Redesigning an antibody Fv on the strand face of a Bacteroidales single-stranded DNA-binding protein

The target is a single-stranded DNA-binding protein from Bacteroidales, possibly one domain of it, and proteins of this family coat exposed single DNA strands. The site poses a mixed chemical problem. Two target aromatics, F16 and W53, offer greasy surface, but charge surrounds them: K19, R31, K72 and R110 on one hand, D17, E49, E50 and E111 on the other. Polar residues such as N13, S33, N37, T51 and N55 fill the gaps. A binder has to cover the aromatics, pair its charges with the right partners, and leave few polar groups unsatisfied.

Target sequence: MENWVNKVELRGNVGFDPKLISLEDGGSFIRFSLATNETFKNRKGELHEETVWHNIIAWNGKNIPDFSQIKKGSYLHVTGRIKSVQYQTKSGTERHTYEIIAVSIKLLDRESLE

The starting binder is an antibody Fv with two chains, VH and VL, each numbered sequentially from its first residue.

Starting design: VH: EVKLLESGPGLVQPSQTLSLTCTVSGFSLSDYAMSWVRQPPGKGLEWIAAINPFGEIEYNSALKSRLSINRDTSKSQVFLKMNSLQTEDTAIYFCTRDLGPGHFAYWGPGTMVTVSS VL: DIQMTQSPPSLSASLGDKVTITCQASQDVDKLLAWYQQKPGKAPRQLIRYATLRALGTPSRFSGSGSGRDFSFSISNVASEDIASYYCLQSYSGETFGAGTKLEIK

Modelled complex:
């Protein structure tokens, strides 16, 4: 039993061609962006659409499909955990961002979802 | 309010390099992908390049060897460079906010670029 | 690269007609196909995404169908404001627009 929880659940489309990264130690991972959309009404009653882009990292694993199956436009259900990342810009300014480390990825067919 | 505005040189000569700027307001480039699309006079649309919030880039494969896209998020600007211009590069150039595959919901008014000797 | 063959290049319709425009992809693009409307002198406007899903604000008389390589876009009850060029766009590999279809009202 864990004393804390770090869990994310997303459903969306892969935004750009994924990148397959091979490491010197023989490991590999896939990195891709996932776009999720939400429709809502503002206070004036006007319909708006909000899009959020997520940075997904996935290692090979039991619940991770063959990386070749993950392509731009793939409709995915992703579960994972948030990882905070700090890096420096070329000017030396520190920036803070988030990655999603995938635990499970399922390829979805839009026709199977109503 | 989301606004996009392209700016560029208007007239350029063949073999020169095109430099275009898209200035945006109402949103952060660190949150949204951006694309460039062009349209020759009287002709159809052609996608050129895109950059996502994480700095990842895609190019139209037919143009890739001549293209460079980058951005300055602190100035709310996206840049497109195209080398070795030819007359067939004459077009209106649009920037657009990319909300996912094929989802170009917000467009600038476009800027005309004429490549002529 | 994926090529999109859009037909017809132009068409003329009467008010109230139903018109259909097709796009054929050179390879399977799943449902990653959108339809855009462009009025003269204006930037394009998305009408349909994912082959069948109307974009926000798209009137119900616009519809799309298909998957894989063969796609159709229809306008029922054509109105004068529908005078425009229409483009399909595949997003499976890069982004490729069809050549466009110019709609005129006779």
């Amino acid at each position: 039993m864990e004393n804390w929880v770090n869990k994310v659940e997303l459903r969306g489309n892969v935004g750009f061609d994924p990148k397959l990264i091979s490491l010197e130690d023989g490991g590999s991972f896939i990195r891709f962006s996932l776009a999720t959309n939400e429709t809502f009404k503002n206070r004036k009653g006007e319909l708006h659409e909000e899009t959020v882009w997520h940075n997904i990292i996935a290692w090979n694993g039991k619940n991770i499909p063959d990386f070749s199956q993950i392509k731009k436009g793939s409709y995915l259900h992703v579960t994972g955990r948030i990882k905070s990342v700090q890096y420096q810009t070329k000017s030396g300014t520190e920036r803070h961002t988030y990655e999603i480390i995938a635990v499970s990825i399922k390829l979805l067919d839009r026709e199977s979802l109503e | 309010e989301v606004k996009l505005l392209e700016s560029g040189p208007g007239l350029v000569q063949p073999s020169q390099t095109l430099s275009l700027t898209c200035t945006v307001s109402g949103f952060s480039l660190s949150d949204y992908a951006m694309s460039w699309v062009r349209q020759p006079p009287g002709k159809g649309l052609e996608w050129i390049a895109a950059i996502n919030p994480f700095g990842e880039i895609e190019y139209n494969s037919a143009l890739k060897s001549r293209l460079s896209i980058n951005r300055d998020t602190s100035k709310s600007q996206v840049f497109l460079k195209m080398n070795s211009l030819q007359t067939e590069d004459t077009a209106i150039y649009f920037c657009t906010r990319d909300l996912g595959p094929g989802h170009f919901a917000y467009w600038g008014p476009g800027t005309m670029v004429t490549v002529s000797s | 690269d994926i090529q999109m063959t859009q037909s017809p290049p132009s068409l003329s319709a009467s008010l109230g007609d139903k018109v259909t425009i097709t796009c054929q992809a050179s390879q399977d693009v799943d449902k990653l196909l959108a339809w855009y409307q462009q009025k003269p002198g204006k930037a394009p406007r998305q009408l349909i995404r994912y082959a069948t899903l109307r974009a926000l604000g798209t009137p119900s008389r616009f519809s799309g169908s298909g998957s894989g390589r063969d796609f159709s876009f229809s306008i029922s009850n054509v109105a004068s404001e529908d005078i425009a060029s229409y483009y399909c766009l595949q997003s499976y590999s890069g982004e490729t627009f069809g050549a466009g279809t110019k709609l005129e009202i006779k």

In this design, VH F54 lies against target S33, W53, H54 and N55, while VH A50 and N52 cover F16. VH E56 and E58 reach target lysines and arginine, VH P101 sits by N13 and G15, and VL L56 covers L47 and H48. All structures here are computed, and the verdicts on binding rest on predicted interface quality, with no experiment behind them.

The first trial makes the VL mutation D30L, in CDR-L1. It leaves the predicted ranking about the same, so the starting design remains the best design so far. D30 only grazes target R110, and L30 has no lasting contact with the target. An acid near an arginine could in principle help, but this one seems too loosely engaged to matter.

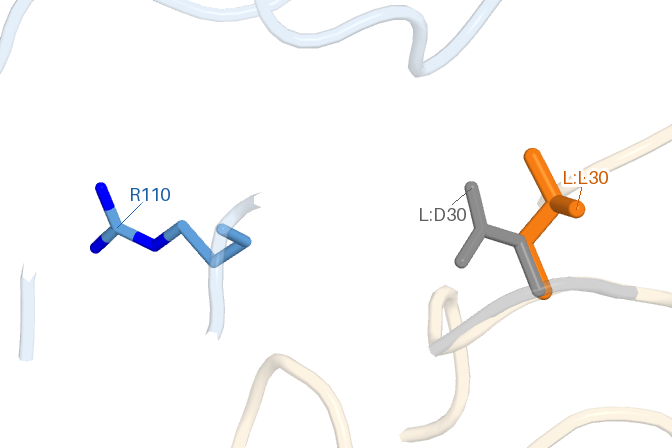
VL D30L in close-up near target R110, with the old side chain gray, the new one orange and the target residue blue. In every panel, a dashed line is a polar contact in that particular model; the text follows the consensus of the predictions, so the two can differ.

The next trial combines VH N52D and P53G, both in CDR-H2, with VL K31F in CDR-L1. The trio is strongly disfavored by the calculation and is dropped. Beforehand, N52 lies on target F16, P53 lies on W53, and K31 forms a salt bridge with E111. Afterwards the model cannot place these residues reliably, so there are no new contacts to compare. Losing the proline surface and the lysine charge together may contribute, but the trial cannot say which mutation does the harm.

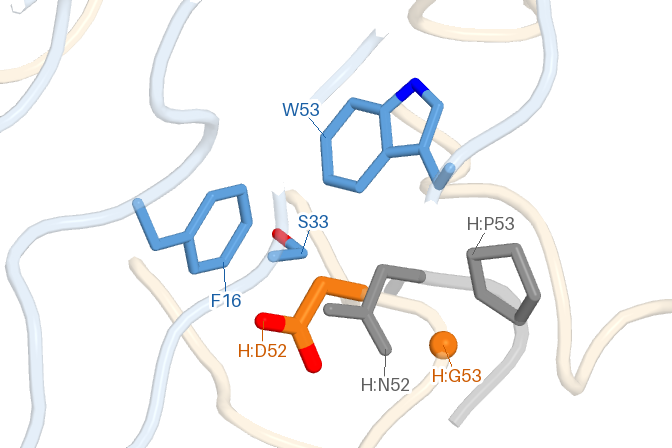
VH N52D and P53G in close-up, with target F16, S33 and W53.

Trial three changes VL Y92 in CDR-L3 to serine, Y92S. This variant outperforms its parent in silico and becomes the best design so far. Y92 brushes target K71 and K72; S92 keeps only a light touch on K72. Elsewhere, VH Y32 now rests on target T51. These modest shifts don't fully explain the gain, though a large ring doing little at this spot appears to be dispensable.

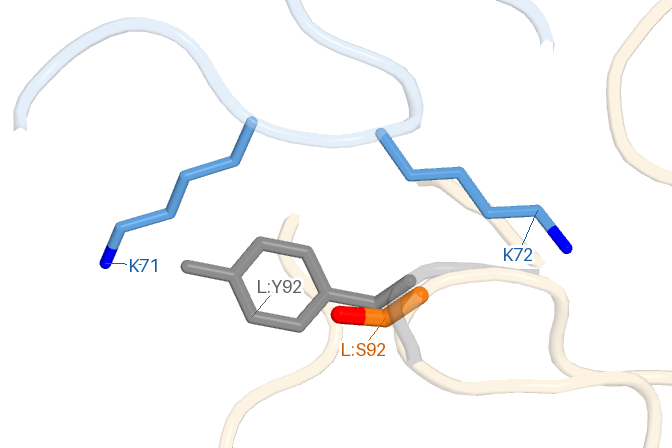
VL Y92S in close-up, with target K71 and K72.

Trial four makes VL L53S, in CDR-L2. The model sees essentially no change, and the mutation is not carried forward. L53 has only a passing contact with target R110, and S53 has none that lasts. A greasy side chain beside a charged arginine probably has little to lose here.

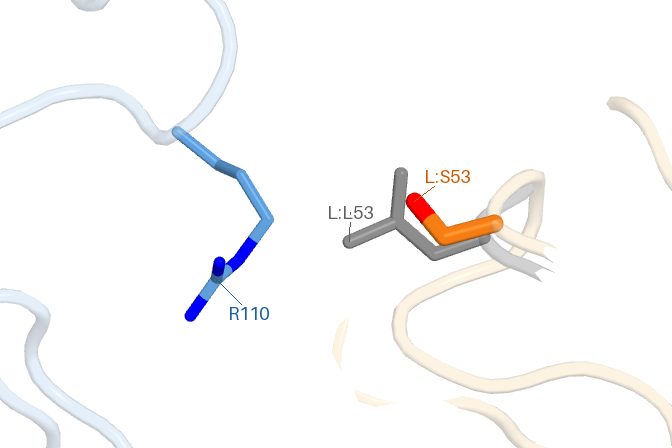
VL L53S in close-up, with target R110.

Trial five makes VH F54H, in CDR-H2. It is predicted to bind much more weakly, and F54 stays. The phenylalanine covers target S33, W53, H54 and N55; H54 of the binder merely skims R31 and S33. The likely reason is that histidine's smaller, more polar ring is a poor substitute for phenylalanine against the tryptophan.

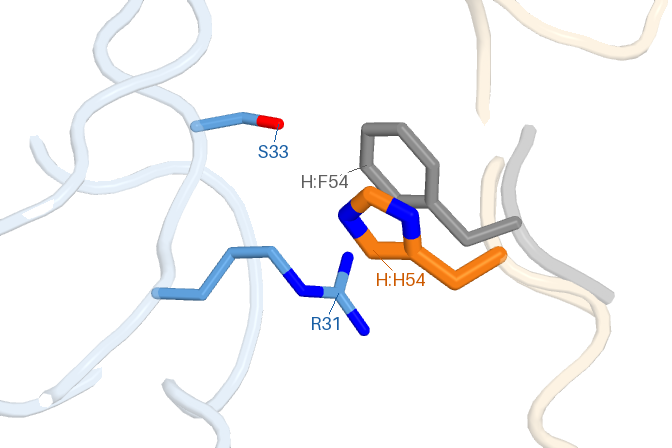
VH F54H in close-up, the old binder laid onto the new pose, with target R31 and S33.

Trial six shortens an acid in the same loop, with VH E56D. The model rates it more likely to bind, and it joins the best design so far. E56 in the current parent pairs with target K19 alone, whereas D56 forms salt bridges with both K19 and R31. The charge is unchanged, so the benefit plausibly comes from the shorter side chain sharing it between two basic partners.

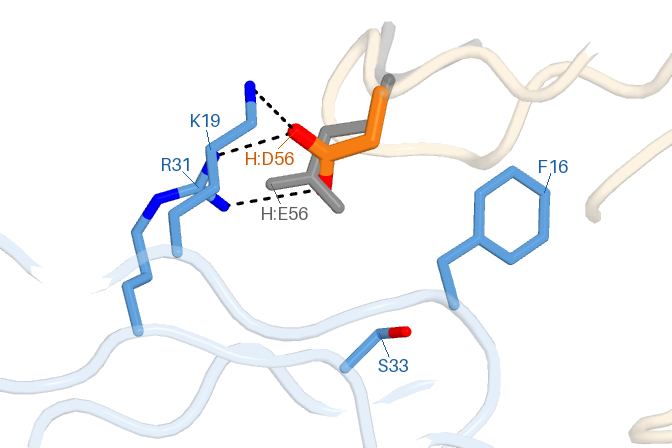
VH E56D in close-up, with target F16, K19, R31 and S33.

Trial seven makes VH H103V, in CDR-H3. It is favored by the calculation and carried forward. By this stage H103 has only slight contact with target N37 and E49, and V103 has no lasting contact at all. Nearby, VH P101 gives up G15 and settles against K72. The contacts offer no clear reason for the improvement; they show only that the histidine is not needed.

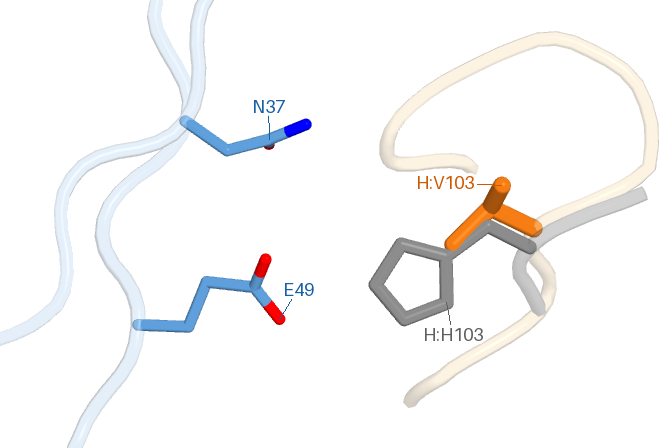
VH H103V in close-up, with target N37 and E49.

Trial eight makes VH L99N, also in CDR-H3. The result is level with its parent, so L99 is retained. L99 lies against target E49 and T51, and its backbone hydrogen-bonds to N37. N99 keeps that backbone bond and the contact with T51, and adds hydrogen bonds to E49 and T51. The new polar bonds may simply offset the lost greasy contact with E49.

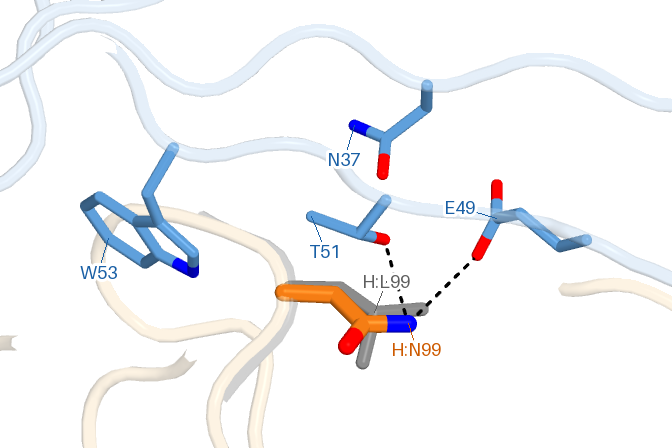
VH L99N in close-up, with target N37, E49, T51 and W53.

Trial nine joins VH N52L and P101T to VL L56E. The combination badly underperforms in silico and is set aside. L52 still covers target F16, but VH A50 and E58 lose their contact with F16, and A33 loses W53. P101 had rested on N13, V14, K72 and G73; T101 keeps only a backbone-to-backbone hydrogen bond with G15. VL L56 had covered L47, H48 and E49, and E56 puts a negative charge close to E49. That repulsion is a plausible contributor, but the three effects can't be separated.

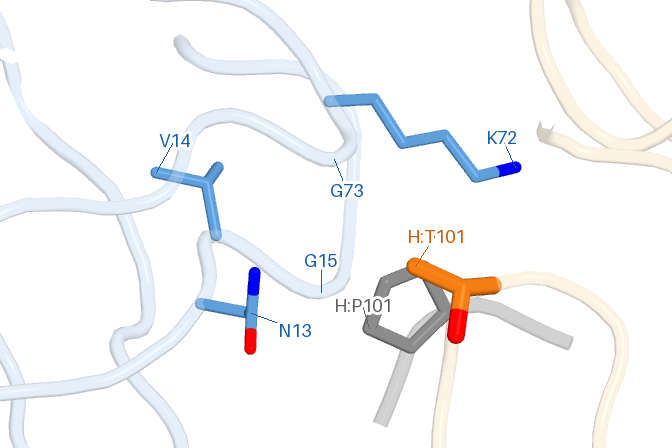
VH P101T in close-up, with target N13, V14, G15, K72 and G73.

Trial ten combines three VH mutations, N52F, D56N and L99V. Together they are predicted to bind far more weakly, and none is kept. F52 reaches both F16 and W53 of the target, yet A33, A50 and E58 all lose F16. N56 touches F16 but no longer has the salt bridge that D56 makes with R31, and V99 loses the contact with E49. Removing the charge of D56 is one likely cost, though its share is unknown.

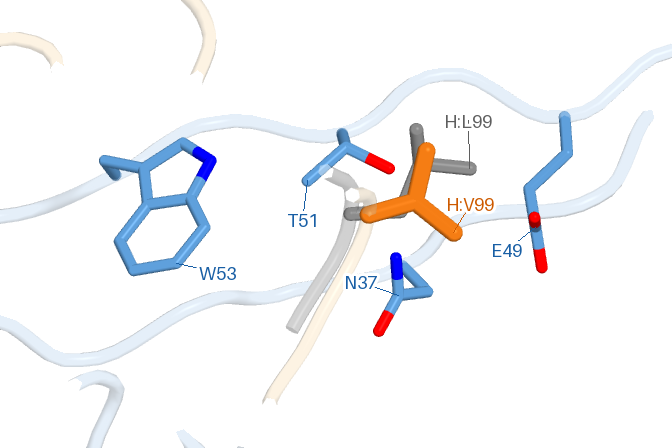
VH L99V in close-up, with target N37, E49, T51 and W53.

Trial eleven makes VL L56M, in CDR-L2. The calculation barely distinguishes it from its parent, and L56 stays. Both side chains cover target L47, H48 and E49. Leucine and methionine are similar in size and greasiness, which probably accounts for the tie.

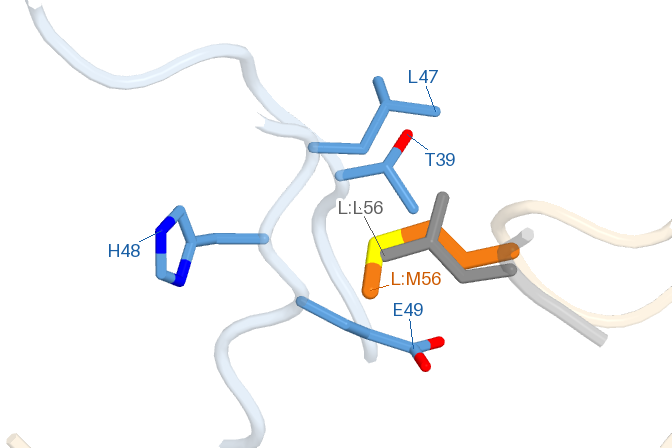
VL L56M in close-up, with target T39, L47, H48 and E49.

Trial twelve combines VH G55E in CDR-H2 with D98L and F104Y in CDR-H3. The trio is more likely to bind, by the model, and becomes the best design so far. Positions 55 and 104 have no lasting target contact before or after. D98 offers only a backbone hydrogen bond to W53; L98 keeps it and also covers F16 and W53. Greasy contact with two aromatics is a reasonable explanation, but the mutations were not tested apart.

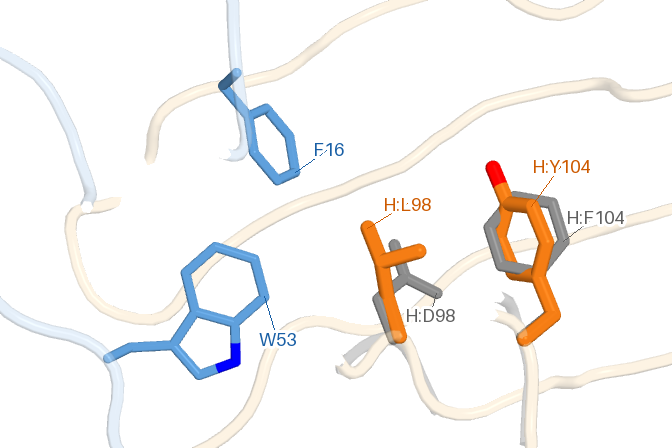
VH D98L and F104Y in close-up, with target F16 and W53.

Trial thirteen combines VH F54Q and P101S with VL L56S. The set is heavily disfavored by the calculation and is rejected. Q54 hydrogen-bonds to target S33 and touches N55, but leaves W53 and H54. S101 keeps only K72, and S56 has a faint contact with T39 in place of L47 and H48. New contacts, including a hydrogen bond from VH Y32 to E50, do not make up the difference. Three greasy side chains turn polar at once, which probably costs too much buried surface.

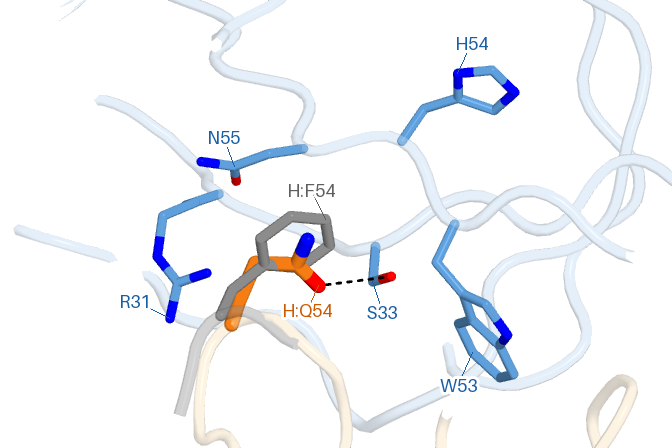
VH F54Q in close-up, with target R31, S33, W53, H54 and N55.

Trial fourteen makes VH F54Y. It ranks about even with its parent, and F54 remains. Y54 still lies on W53, H54 and N55 and hydrogen-bonds to the backbone of W53 and N55, while its contact with S33 is gone. Tyrosine keeps the large aromatic ring, which fits with its being tolerated.

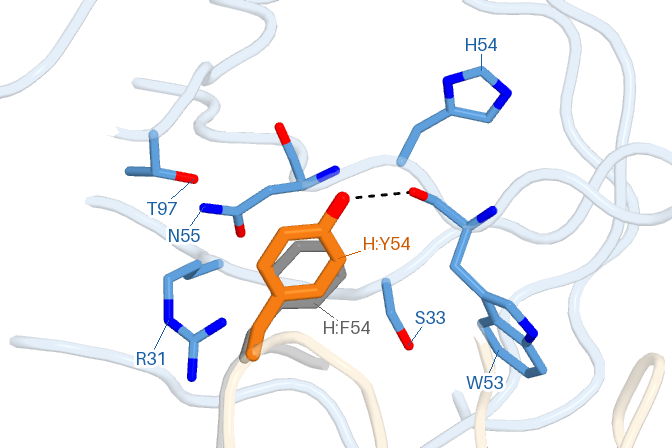
VH F54Y in close-up, with target R31, S33, W53, H54, N55 and T97.

Trial fifteen makes VL E95D, in CDR-L3. No real difference is predicted, and E95 stays. Either acid forms a salt bridge with target K72, so keeping the negative charge seems to be enough.

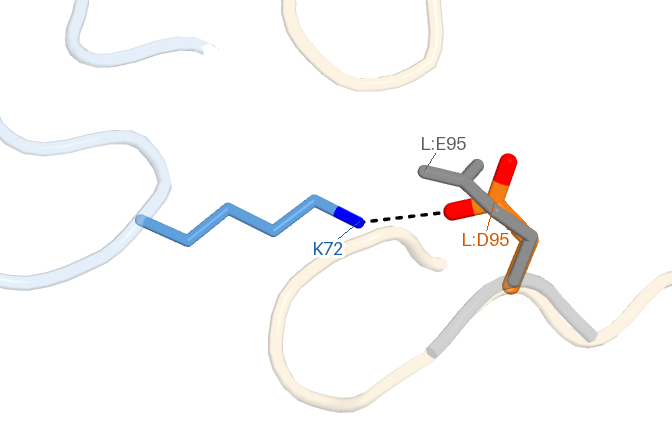
VL E95D in close-up, with target K72.

The overall best is therefore the design from trial twelve. It carries VL Y92S and VH E56D, H103V, G55E, D98L and F104Y, and it ranks far above the starting design in the predictions.

Final design: VH: EVKLLESGPGLVQPSQTLSLTCTVSGFSLSDYAMSWVRQPPGKGLEWIAAINPFEDIEYNSALKSRLSINRDTSKSQVFLKMNSLQTEDTAIYFCTRLLGPGVYAYWGPGTMVTVSS VL: DIQMTQSPPSLSASLGDKVTITCQASQDVDKLLAWYQQKPGKAPRQLIRYATLRALGTPSRFSGSGSGRDFSFSISNVASEDIASYYCLQSSSGETFGAGTKLEIK

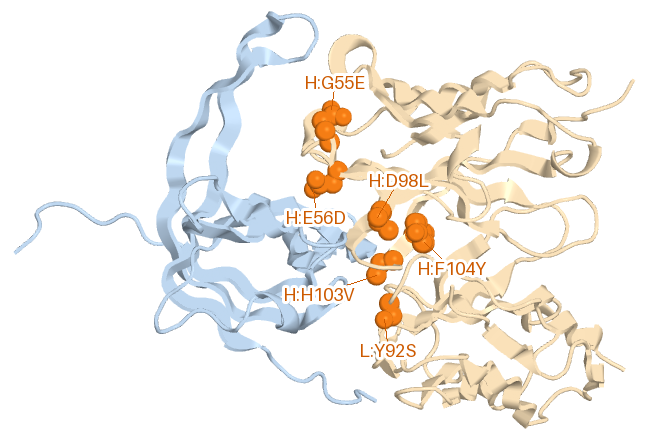
The whole final complex, target pale blue and binder pale orange, with the side chains that differ from the start as orange spheres.

What the predictions favor at this site is a greasy center ringed by matched charges. VH 54 carries much of the contact with W53 and wants a large aromatic: phenylalanine and tyrosine rank alike, histidine does far worse, and glutamine appears only in a losing combination. Leucine at VH 98 seems to add cover over F16 and W53, though it arrived with two other mutations. VH 56 wants an acid facing K19 and R31, with aspartate preferred to glutamate; asparagine there was tried only within a poor set. VL 95 needs an acid for K72, of either length. VL 56 suits a greasy side chain, leucine or methionine, over L47 and H48, and a glutamate near E49 is best avoided. Proline at VH 101 is the safer choice, as is asparagine at VH 52, but their replacements failed only in company, so that advice is tentative. VH 99 accepts leucine or asparagine. VL 30 and 53 matter little, and neither the tyrosine at VL 92 nor the histidine at VH 103 earns its place.